The target is a GIY-YIG domain-containing protein from a viral metagenome, and the sequence here may be just one domain of it. Its binding site spans an arginine-rich helix, a second helix with exposed hydrophobic side chains, a strand and the surrounding loops.

Target sequence: MVCSKCKQPGHNVTSCNMVSPMTEPTYVPPEKKENTYYCYFLGQHNNWNGQTYNGYTTNLKRRLRQHNGEIKGGAWATTAKDNGSWSFIAVLTSSSWQSISRAMACEWNCRYPTRKKPRPKIYAGSEGRINSLSEIFTHIKDDVRLYIHPEFYDQSVNLNLPSHVTLCTNLDELSNK

The starting design is a 76-residue minibinder that meets this site with two helices: MMSKKEKIKEILRKQINIILKIEDELASIAQEMDKIIDENPGDKEIEDTLSIQIDILQEIIRILFEIKLAIQELIS

Co-folded model of the target and the binder:
């Protein structure tokens, strides 16, 4: 806790006056028991070297249906390339994501693995996106469960993932919730 | 007494806190819409209408997040 009046860490609230607008603590999100945020990557199962996409959702099944045109909406980039071919190639989640902002930080870093725009061409295509996970996890330190599509599982084992990343193989079961 | 630089940083931190609150409130609304979709399988009007609204909310959240990143860069 940081006292807004004296700006010193190590103060607790009992030693400083309560000051409503100038001493408000950093936002603390409400407790969320059953809600899970997912960051995901899409590839095209009829052309893994083709266009990819990454996003976030709380409902993997609905979101995939949107990307494939079964439900209205979805990202313009995926619906403009609509062959009904979109599949999740990777999904990331963490129990530490108690606010959408934590998941959004992961989604942003997935979009920009180097934390700079634009994303390097070596990360293009489904294989390139999976390879980018190595660099992404040099920046994302949350304890992440990483689910990988079977097509890319052998590749993902060779990524030298750090100890805070748990590789999971049951993506199909996860994405049908 | 805070300097002009420190007063500006304090205002920007308030802006970050407001953004975080708005992001979570919009995410909560989107999750309620998803729950309604899940409770009404096969109802195309509900699925399409609420999915479009969820998309809109998610895009607003993404924009707010980018603004927050820019503000954090300013005060770092």
């Amino acid at each position: 806790m940081v006292c807004s009046k004296c700006k010193q860490p190590g103060h607790n609230v009992t030693s400083c006056n309560m000051v409503s607008p100038m001493t408000e603590p950093t936002y603390v999100p409400p407790e969320k028991k059953e809600n899970t945020y997912y960051c995901y990557f899409l590839g095209q199962h009829n052309n893994w070297n083709g266009q990819t996409y990454n996003g976030y959702t709380t409902n993997l099944k609905r979101r995939l249906r949107q990307h494939n045109g079964e439900i209205k909406g979805g990202a313009w980039a995926t619906t403009a390339k609509d062959n009904g071919s979109w599949s999740f190639i990777a999904v990331l989640t963490s129990s530490s994501w108690q606010s959408i902002s934590r998941a959004m930080a992961c989604e942003w870093n997935c979009r920009y693995p180097t934390r700079k725009k634009p994303r390097p061409k070596i990360y293009a295509g489904s294989e390139g996106r999976i390879n980018s996970l190595s660099e992404i996890f040099t920046h994302i330190k949350d304890d992440v469960r990483l689910y990988i599509h079977p097509e890319f599982y052998d590749q993902s084992v060779n990524l030298n993932l750090p100890s805070h990343v748990t590789l999971c193989t049951n993506l199909d079961e996860l994405s049908n919730k | 007494m805070m300097s002009k630089k420190e007063k500006i940083k304090e205002i920007l931190r308030k802006q970050i806190n407001i953004i975080l609150k708005i992001e979570d409130e919009l995410a909560s609304i989107a999750q309620e819409m998803d729950k309604i979709i899940d409770e009404n399988p096969g109802d195309k009007e509900i699925e399409d209408t609420l999915s479009i609204q969820i998309d809109i909310l998610q895009e607003i959240i993404r924009i707010l997040f980018e603004i927050k990143l820019a503000i954090q860069e300013l005060i770092s």

All structures and binding effects described here are computed, and none has been measured. Each mutant is made from the best design so far, the incumbent, and compared with it. Substitutions carry forward only when a mutant becomes the incumbent.

## Mutant 1: S28N/Q58K

Problem: Binder Ser28, on helix 1, has no steady contact, while Gln58, on helix 2, rests against target Tyr56. Would ordering S28N/Q58K give a better binder?

Solution: No, a worse one is predicted. Asn28 finds no partner. Lys58 keeps the tyrosine contact but brings a positive charge near target Arg63, a plausible source of repulsion.

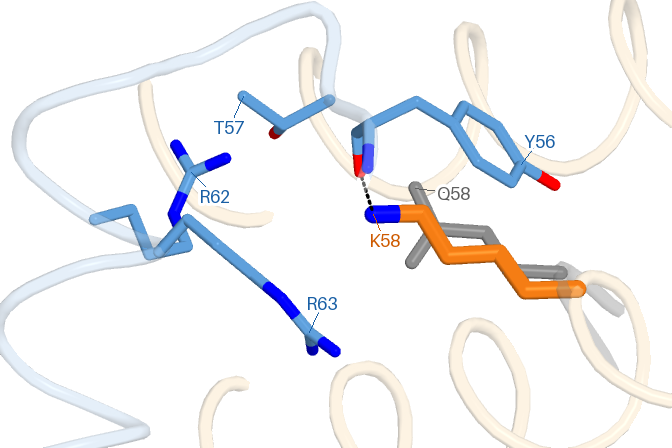
Q58K with target Tyr56, Arg62 and Arg63, showing the old side chain in gray, the new in orange and target residues in blue. In every panel, a dashed line is a polar contact in that particular model; a bond that most other predictions lack is treated as absent in the text.

## Mutant 2: K21R/Q58K

Problem: Binder Lys21, on helix 1, lies against target loop residue Tyr27, and Gln58 against target Tyr56. Is K21R/Q58K stronger or weaker than the incumbent?

Solution: Weaker, in the model. Arg21 preserves the packing, while Lys58 again approaches target Arg63. Suspicion falls on the shared Q58K, though it is not tested alone.

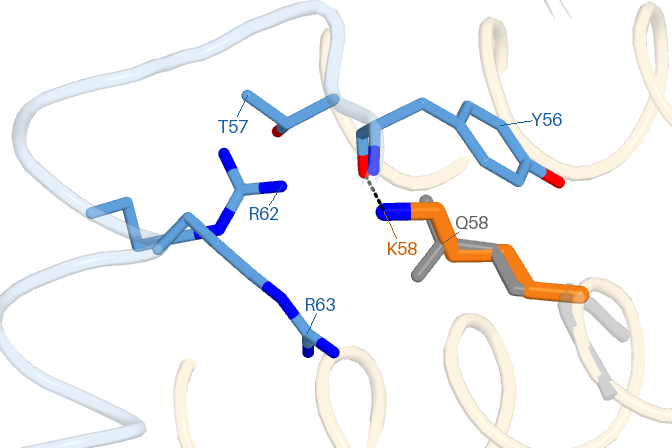
Q58K beside target Tyr56, Thr57, Arg62 and Arg63.

## Mutant 3: E47K/D55I

Problem: On binder helix 2, Glu47 and Asp55 form salt bridges with target Arg65 and Arg63, respectively. Asp55 also hydrogen-bonds to target Gln66 and Gly74. How would binding shift with E47K/D55I?

Solution: It is predicted to weaken. Ile55 makes only packing contacts, and Lys47 faces target Arg65 with a like charge. Removing two acids and adding a base probably suits this positive surface poorly.

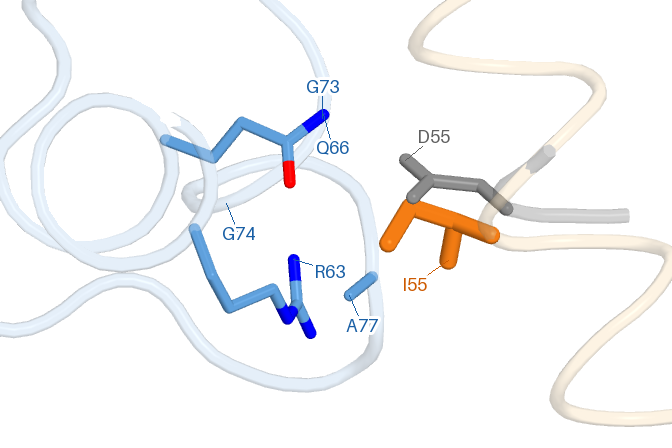
D55I among target Arg63, Gln66, Gly73 and Gly74.

## Mutant 4: D24N/F65Y

Problem: Binder Asp24 hydrogen-bonds to target Tyr27 and the Ile100 backbone, while Phe65 covers target Met104, Ala105 and Trp108. What should we expect D24N/F65Y to do to binding?

Solution: Probably nothing, according to the prediction. Tyr65 covers the same patch, as another aromatic ring might. Asn24 loses the hydrogen bonds, and the contacts do not clearly explain why this goes unpenalized.

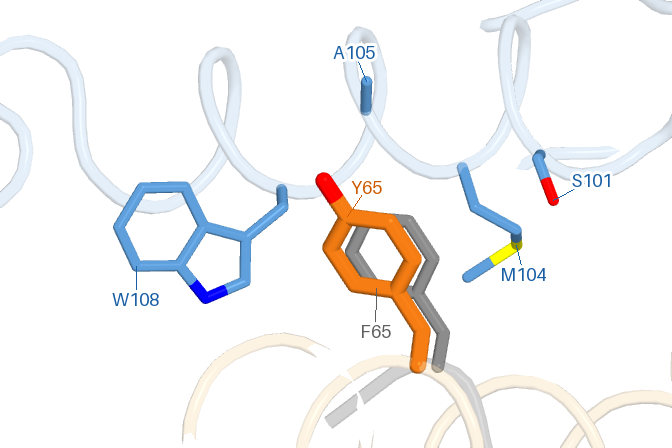
F65Y beside target Met104, Ala105 and Trp108.

## Mutant 5: Q31I/E73K

Problem: Binder Gln31, on helix 1, hydrogen-bonds to target Asn35 and touches target Thr58. Binder Glu73 has no steady contact. What is the impact of Q31I/E73K on binding strength?

Solution: Predicted strength increases, and this mutant becomes the incumbent. Ile31 nestles against target Tyr37 and Thr58, whose ring and methyl group suit a hydrophobic neighbor. That packing is the likelier cause, since Lys73 stays off the interface, but the two changes are not separated.

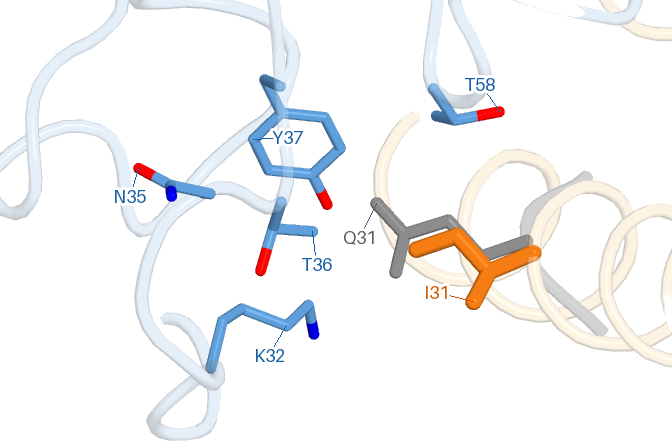
Q31I near target Asn35, Tyr37 and Thr58.

## Mutant 6: K44Q/K68D

Problem: Binder Lys44 sits near target Arg65 and hydrogen-bonds to the target's Glu70 backbone. Further along helix 2, Lys68 bonds to target Ser101. Any binding penalty from K44Q/K68D?

Solution: Yes, a penalty is predicted. Gln44 only grazes the target loop, and Asp68 loses contact. The missing hydrogen bonds may outweigh any relief from repulsion near the arginine.

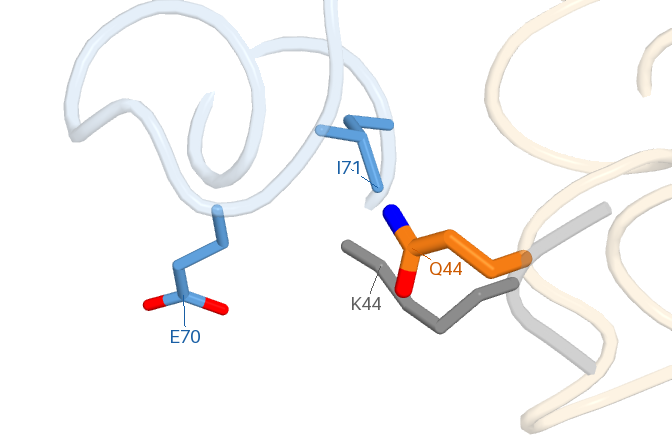
K44Q beside target Glu70 and Ile71.

## Mutant 7: D24R/E47G

Problem: Binder Asp24 now hydrogen-bonds to target Tyr27, Ser99 and Ile100, and Glu47 pairs with target Arg65. Would ordering D24R/E47G give a better binder?

Solution: No, the computed result is worse. Arg24 scarcely reaches target Ile100, Gly47 touches nothing, and binder Leu20 and Lys21 lose target Tyr27. Arginine probably fits the aspartate's niche poorly, while glycine may loosen the helix.

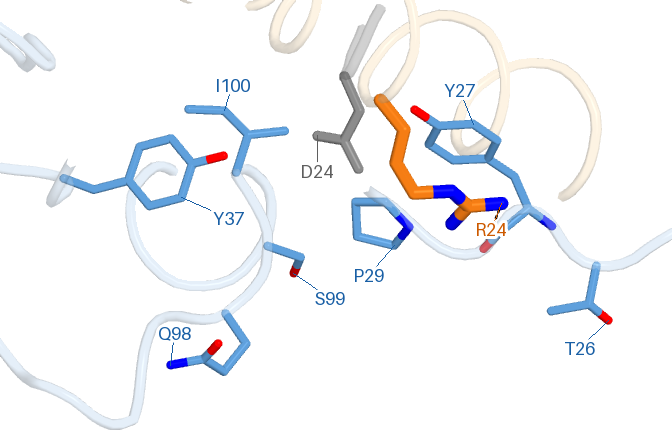
D24R with target Tyr27, Ser99 and Ile100.

## Mutant 8: N17Q/D48E

Problem: Binder Asn17 and Asp48 pack against target Tyr27 and Lys72, respectively, each also bonding to its partner's backbone. Is N17Q/D48E stronger or weaker than the incumbent?

Solution: Weaker, by prediction. Gln17 keeps its hydrogen bond but loses the tyrosine packing, and Glu48 hardly meets the lysine. Each side chain grows by one methylene, suggesting that length matters at one or both positions.

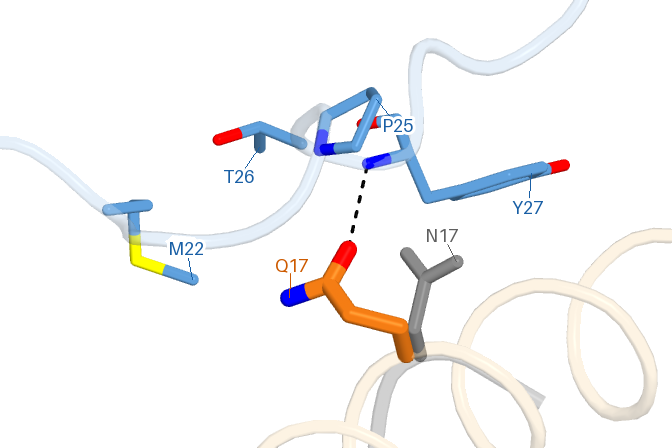
N17Q near target Pro25, Thr26 and Tyr27.

## Mutant 9: I31V/E47N

Problem: Binder Ile31 touches target Tyr37 and Thr58, while Glu47 pairs with target Arg65. How would binding shift with I31V/E47N?

Solution: Modelled binding would probably not shift. Val31 retains the threonine contact, and binder Ala27 picks up the tyrosine. Asn47 gives up the salt bridge, which therefore looks dispensable.

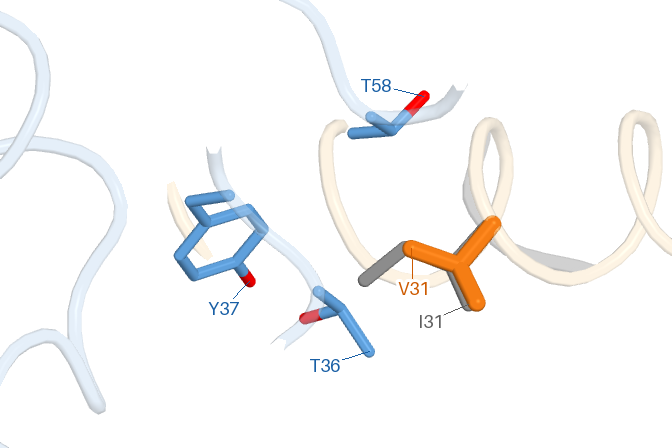
I31V beside target Thr36, Tyr37 and Thr58.

## Mutant 10: D38E/D55N

Problem: Binder Asp38 hydrogen-bonds to target Asn59, and Asp55 engages target Arg63, Gln66, Gly73 and Gly74. What, if anything, should D38E/D55N do to binding?

Solution: Probably nothing, the model says. Glu38 keeps its bond, while Asn55 retains only packing against target Gly73. A small polar residue may be enough here, even without a charge.

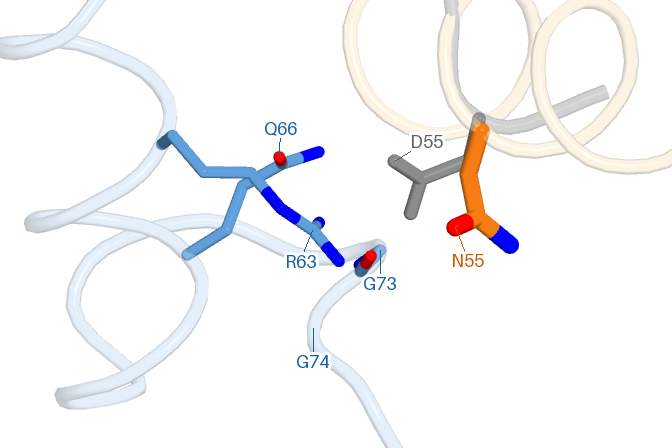
D55N among target Arg63, Gln66, Gly73 and Gly74.

## Mutant 11: L20K/K44L

Problem: Binder Leu20 leans on target Tyr27, and Lys44 bonds to the target's Glu70 backbone. What impact does L20K/K44L have on binding strength?

Solution: Computed strength decreases. Lys20 leaves the tyrosine, and Leu44, whose side chain cannot hydrogen-bond, merely brushes the target. Either loss could be responsible.

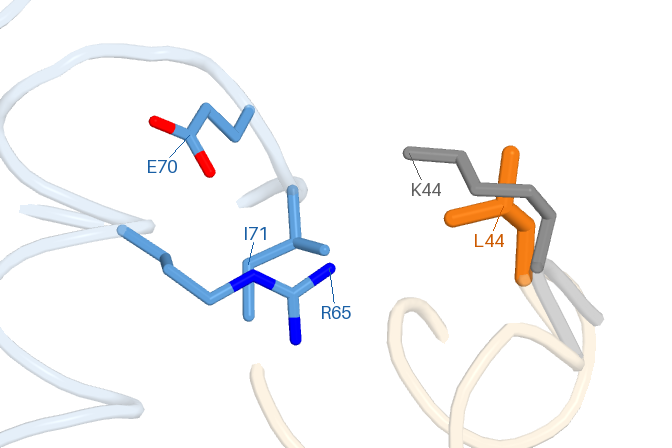
K44L near target Arg65, Glu70 and Ile71.

## Mutant 12: D34L/K44Y

Problem: Binder Asp34, on helix 1, forms a salt bridge with target Arg62 and a hydrogen bond with target Thr58. Binder Lys44 holds the target's Glu70 backbone. Any binding penalty from D34L/K44Y?

Solution: Yes, a large predicted penalty. The binder cannot be placed reliably, so its new contacts are unknown. Other position 44 mutants suffer less, which points toward losing Asp34, although the bulky tyrosine could also be at fault.

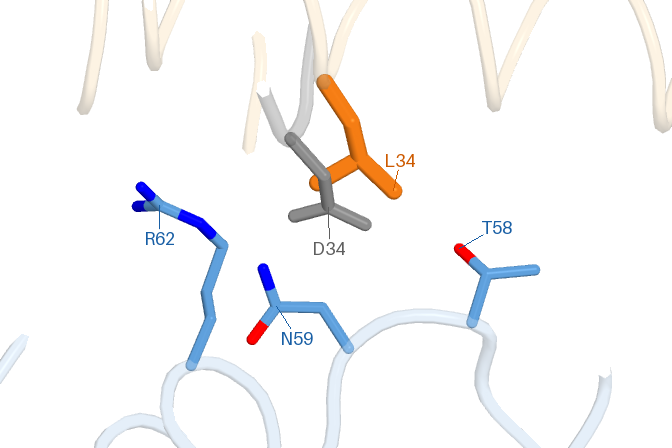
D34L with target Thr58, Asn59 and Arg62.

## Mutant 13: E23R/Q58E

Problem: Binder Glu23 skims target Ile100 and Ser101, while Gln58 makes backbone hydrogen bonds with target Tyr56. Would ordering E23R/Q58E give a better binder?

Solution: No, a far worse one is predicted, with no trustworthy binding arrangement to explain why. Either change could be responsible, but an acid at position 58 is evidently no sure gain, despite the target's nearby arginines.

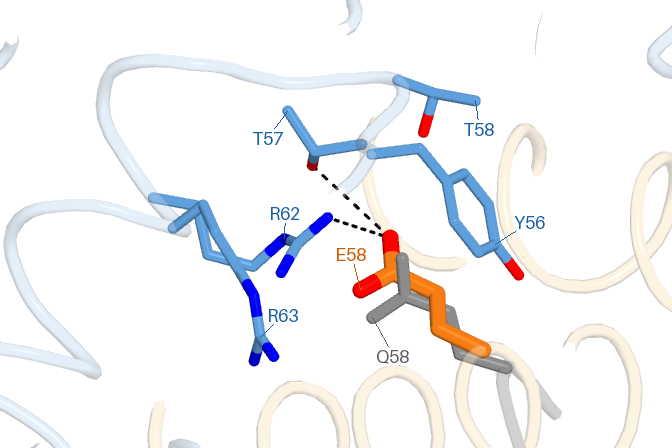
Q58E with target Tyr56, Arg62 and Arg63.

## Mutant 14: K21D/L69R

Problem: Binder Lys21 lies along target Tyr27, and Leu69 just reaches target Trp108. Is K21D/L69R stronger or weaker than the incumbent?

Solution: It is predicted to be weaker. Arg69 packs against the tryptophan, but binder positions 20, 21 and 24 all lose the tyrosine. Short aspartate probably cannot replace lysine's long hydrocarbon stem against that ring.

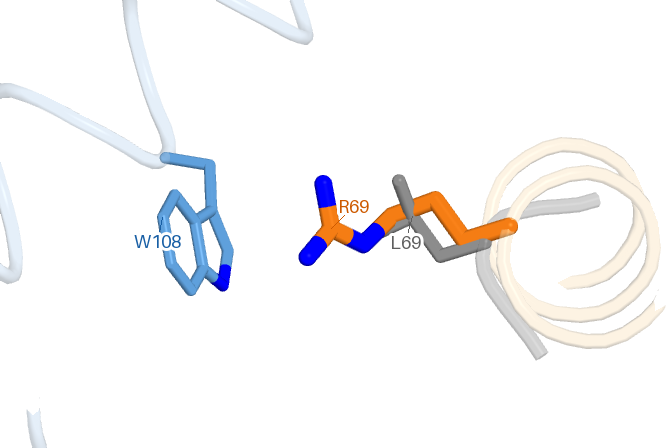
L69R beside target Trp108.

## Mutant 15: D24N/A27G

Problem: Binder Asp24 bonds to target Tyr27, Ser99 and Ile100, and binder Ala27 sits against that same isoleucine. How would binding shift with D24N/A27G?

Solution: It would likely weaken, according to the model. Both new residues make only glancing contact, and neighboring packing on target Tyr27 disappears. Since D24N is tolerated in mutant 4, glycine's flexibility and missing methyl group are suspects, alone or combined with it.

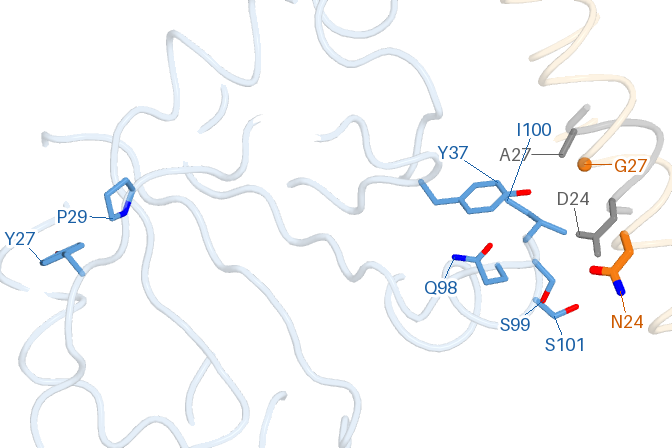
D24N/A27G near target Tyr27, Ser99, Ile100 and Ser101.

## Mutant 16: E23M/S28N

Problem: On binder helix 1, Glu23 lightly brushes target Ile100 and Ser101, and Ser28 has no steady partner. What should we expect E23M/S28N to do to binding?

Solution: Probably strengthen it, by prediction, so this mutant becomes the incumbent. Met23 settles against both target residues, plausibly because an uncharged, flexible chain suits the isoleucine. Asn28, unpartnered in mutant 1, now hydrogen-bonds to target Lys32. Either substitution, or both, may help.

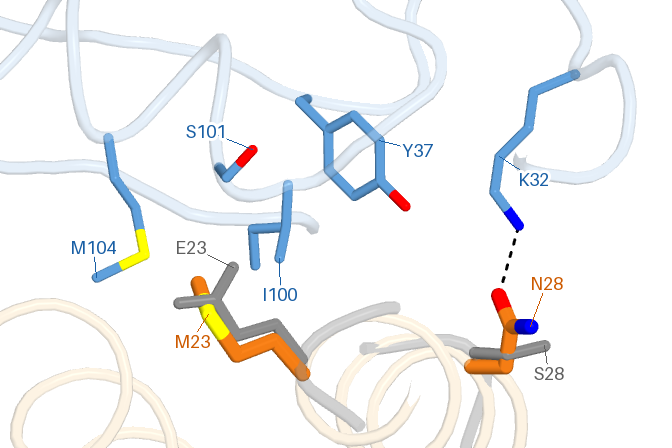
E23M/S28N with target Lys32, Ile100 and Ser101.

## Mutant 17: Q58K/Q72E

Problem: Binder Gln58 still rests on target Tyr56, while binder Gln72 makes no lasting contact. What is the impact of Q58K/Q72E on binding strength?

Solution: Predicted strength decreases. Glu72 stays unengaged, Lys58 sits near target Arg63, and helix 2 loses contacts with target Gln66 and Lys72. An unwelcome charge at position 58 is again the likely reason.

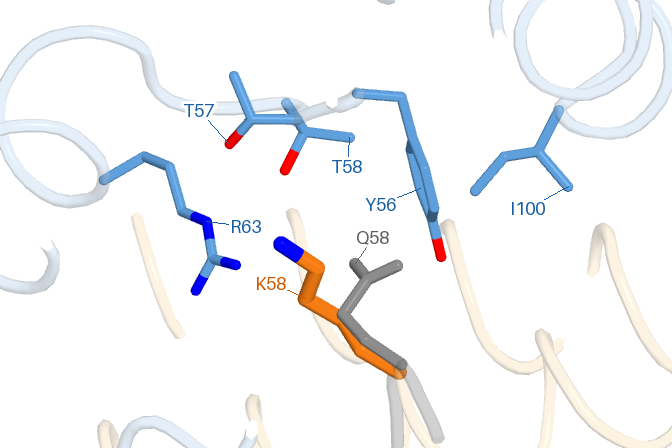
Q58K among target Tyr56, Arg63 and Ile100.

## Mutant 18: K21R/Q58K

Problem: In the current incumbent, Lys21 and Gln58 touch target Tyr27 and Tyr56, respectively. Any binding penalty from K21R/Q58K on this background?

Solution: Yes, the model gives a penalty. Both tyrosine contacts survive, but Lys58 remains close to target Arg63, and binder Ser51 loses its backbone bond to target Gln66. The changes inherited since mutant 2 apparently do not relieve the mismatch.

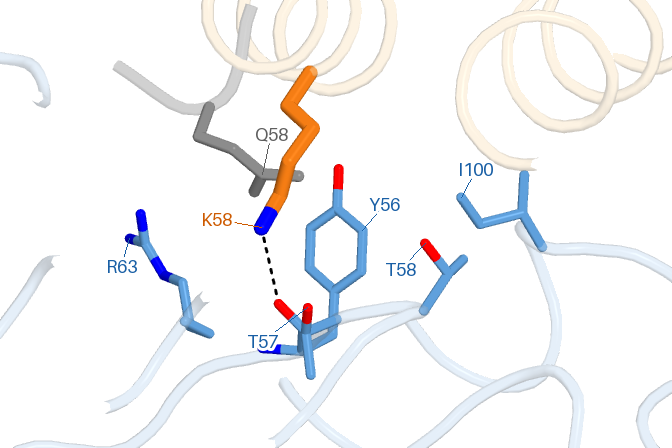
Q58K beside target Tyr56, Thr58 and Arg63.

## The final design and what the target wants

The best predicted design is mutant 16, carrying E23M/S28N/Q31I/E73K: MMSKKEKIKEILRKQINIILKIMDELANIAIEMDKIIDENPGDKEIEDTLSIQIDILQEIIRILFEIKLAIQKLIS

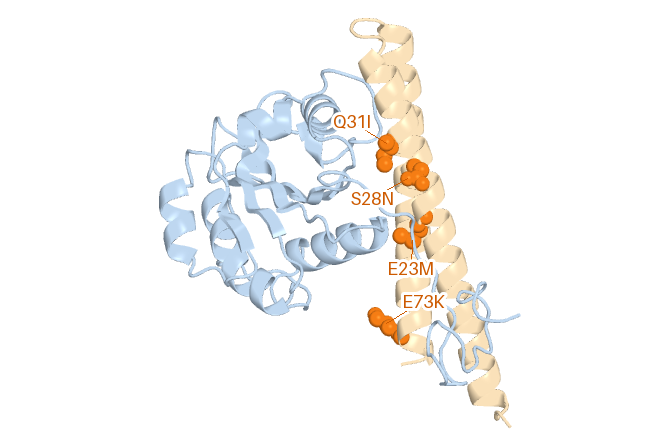
The final complex, with the target in pale blue, the binder in pale orange and the E23M/S28N/Q31I/E73K side chains as orange spheres.

On binder helix 1, the predictions favor hydrophobic packing: Met23 and Ala27 against target Ile100, and isoleucine or valine at position 31 against target Thr58. They also favor keeping Leu20 and Lys21 near target Tyr27. Among the polar residues, Asp24 supplies several hydrogen bonds, Asn28 reaches target Lys32, and Asp34 pairs with target Arg62.

On helix 2, they favor Lys44 and Asp48 for bonds to the target's loop backbone, neutral Gln58 beside target Tyr56, and Ile61 plus an aromatic residue at position 65 over target Met104. The acids at binder positions 47 and 55 complement target arginines, although each appears replaceable by asparagine.

The predictions disfavor lysine at binder positions 47 and 58, arginine at 24, glycine within the contacting helices, and hydrophobic replacements for the polar contacts at 34, 44 and 55. The largest predicted losses come with D34L/K44Y and E23R/Q58E. Because every mutant changes two residues, each preference at a single position remains an inference.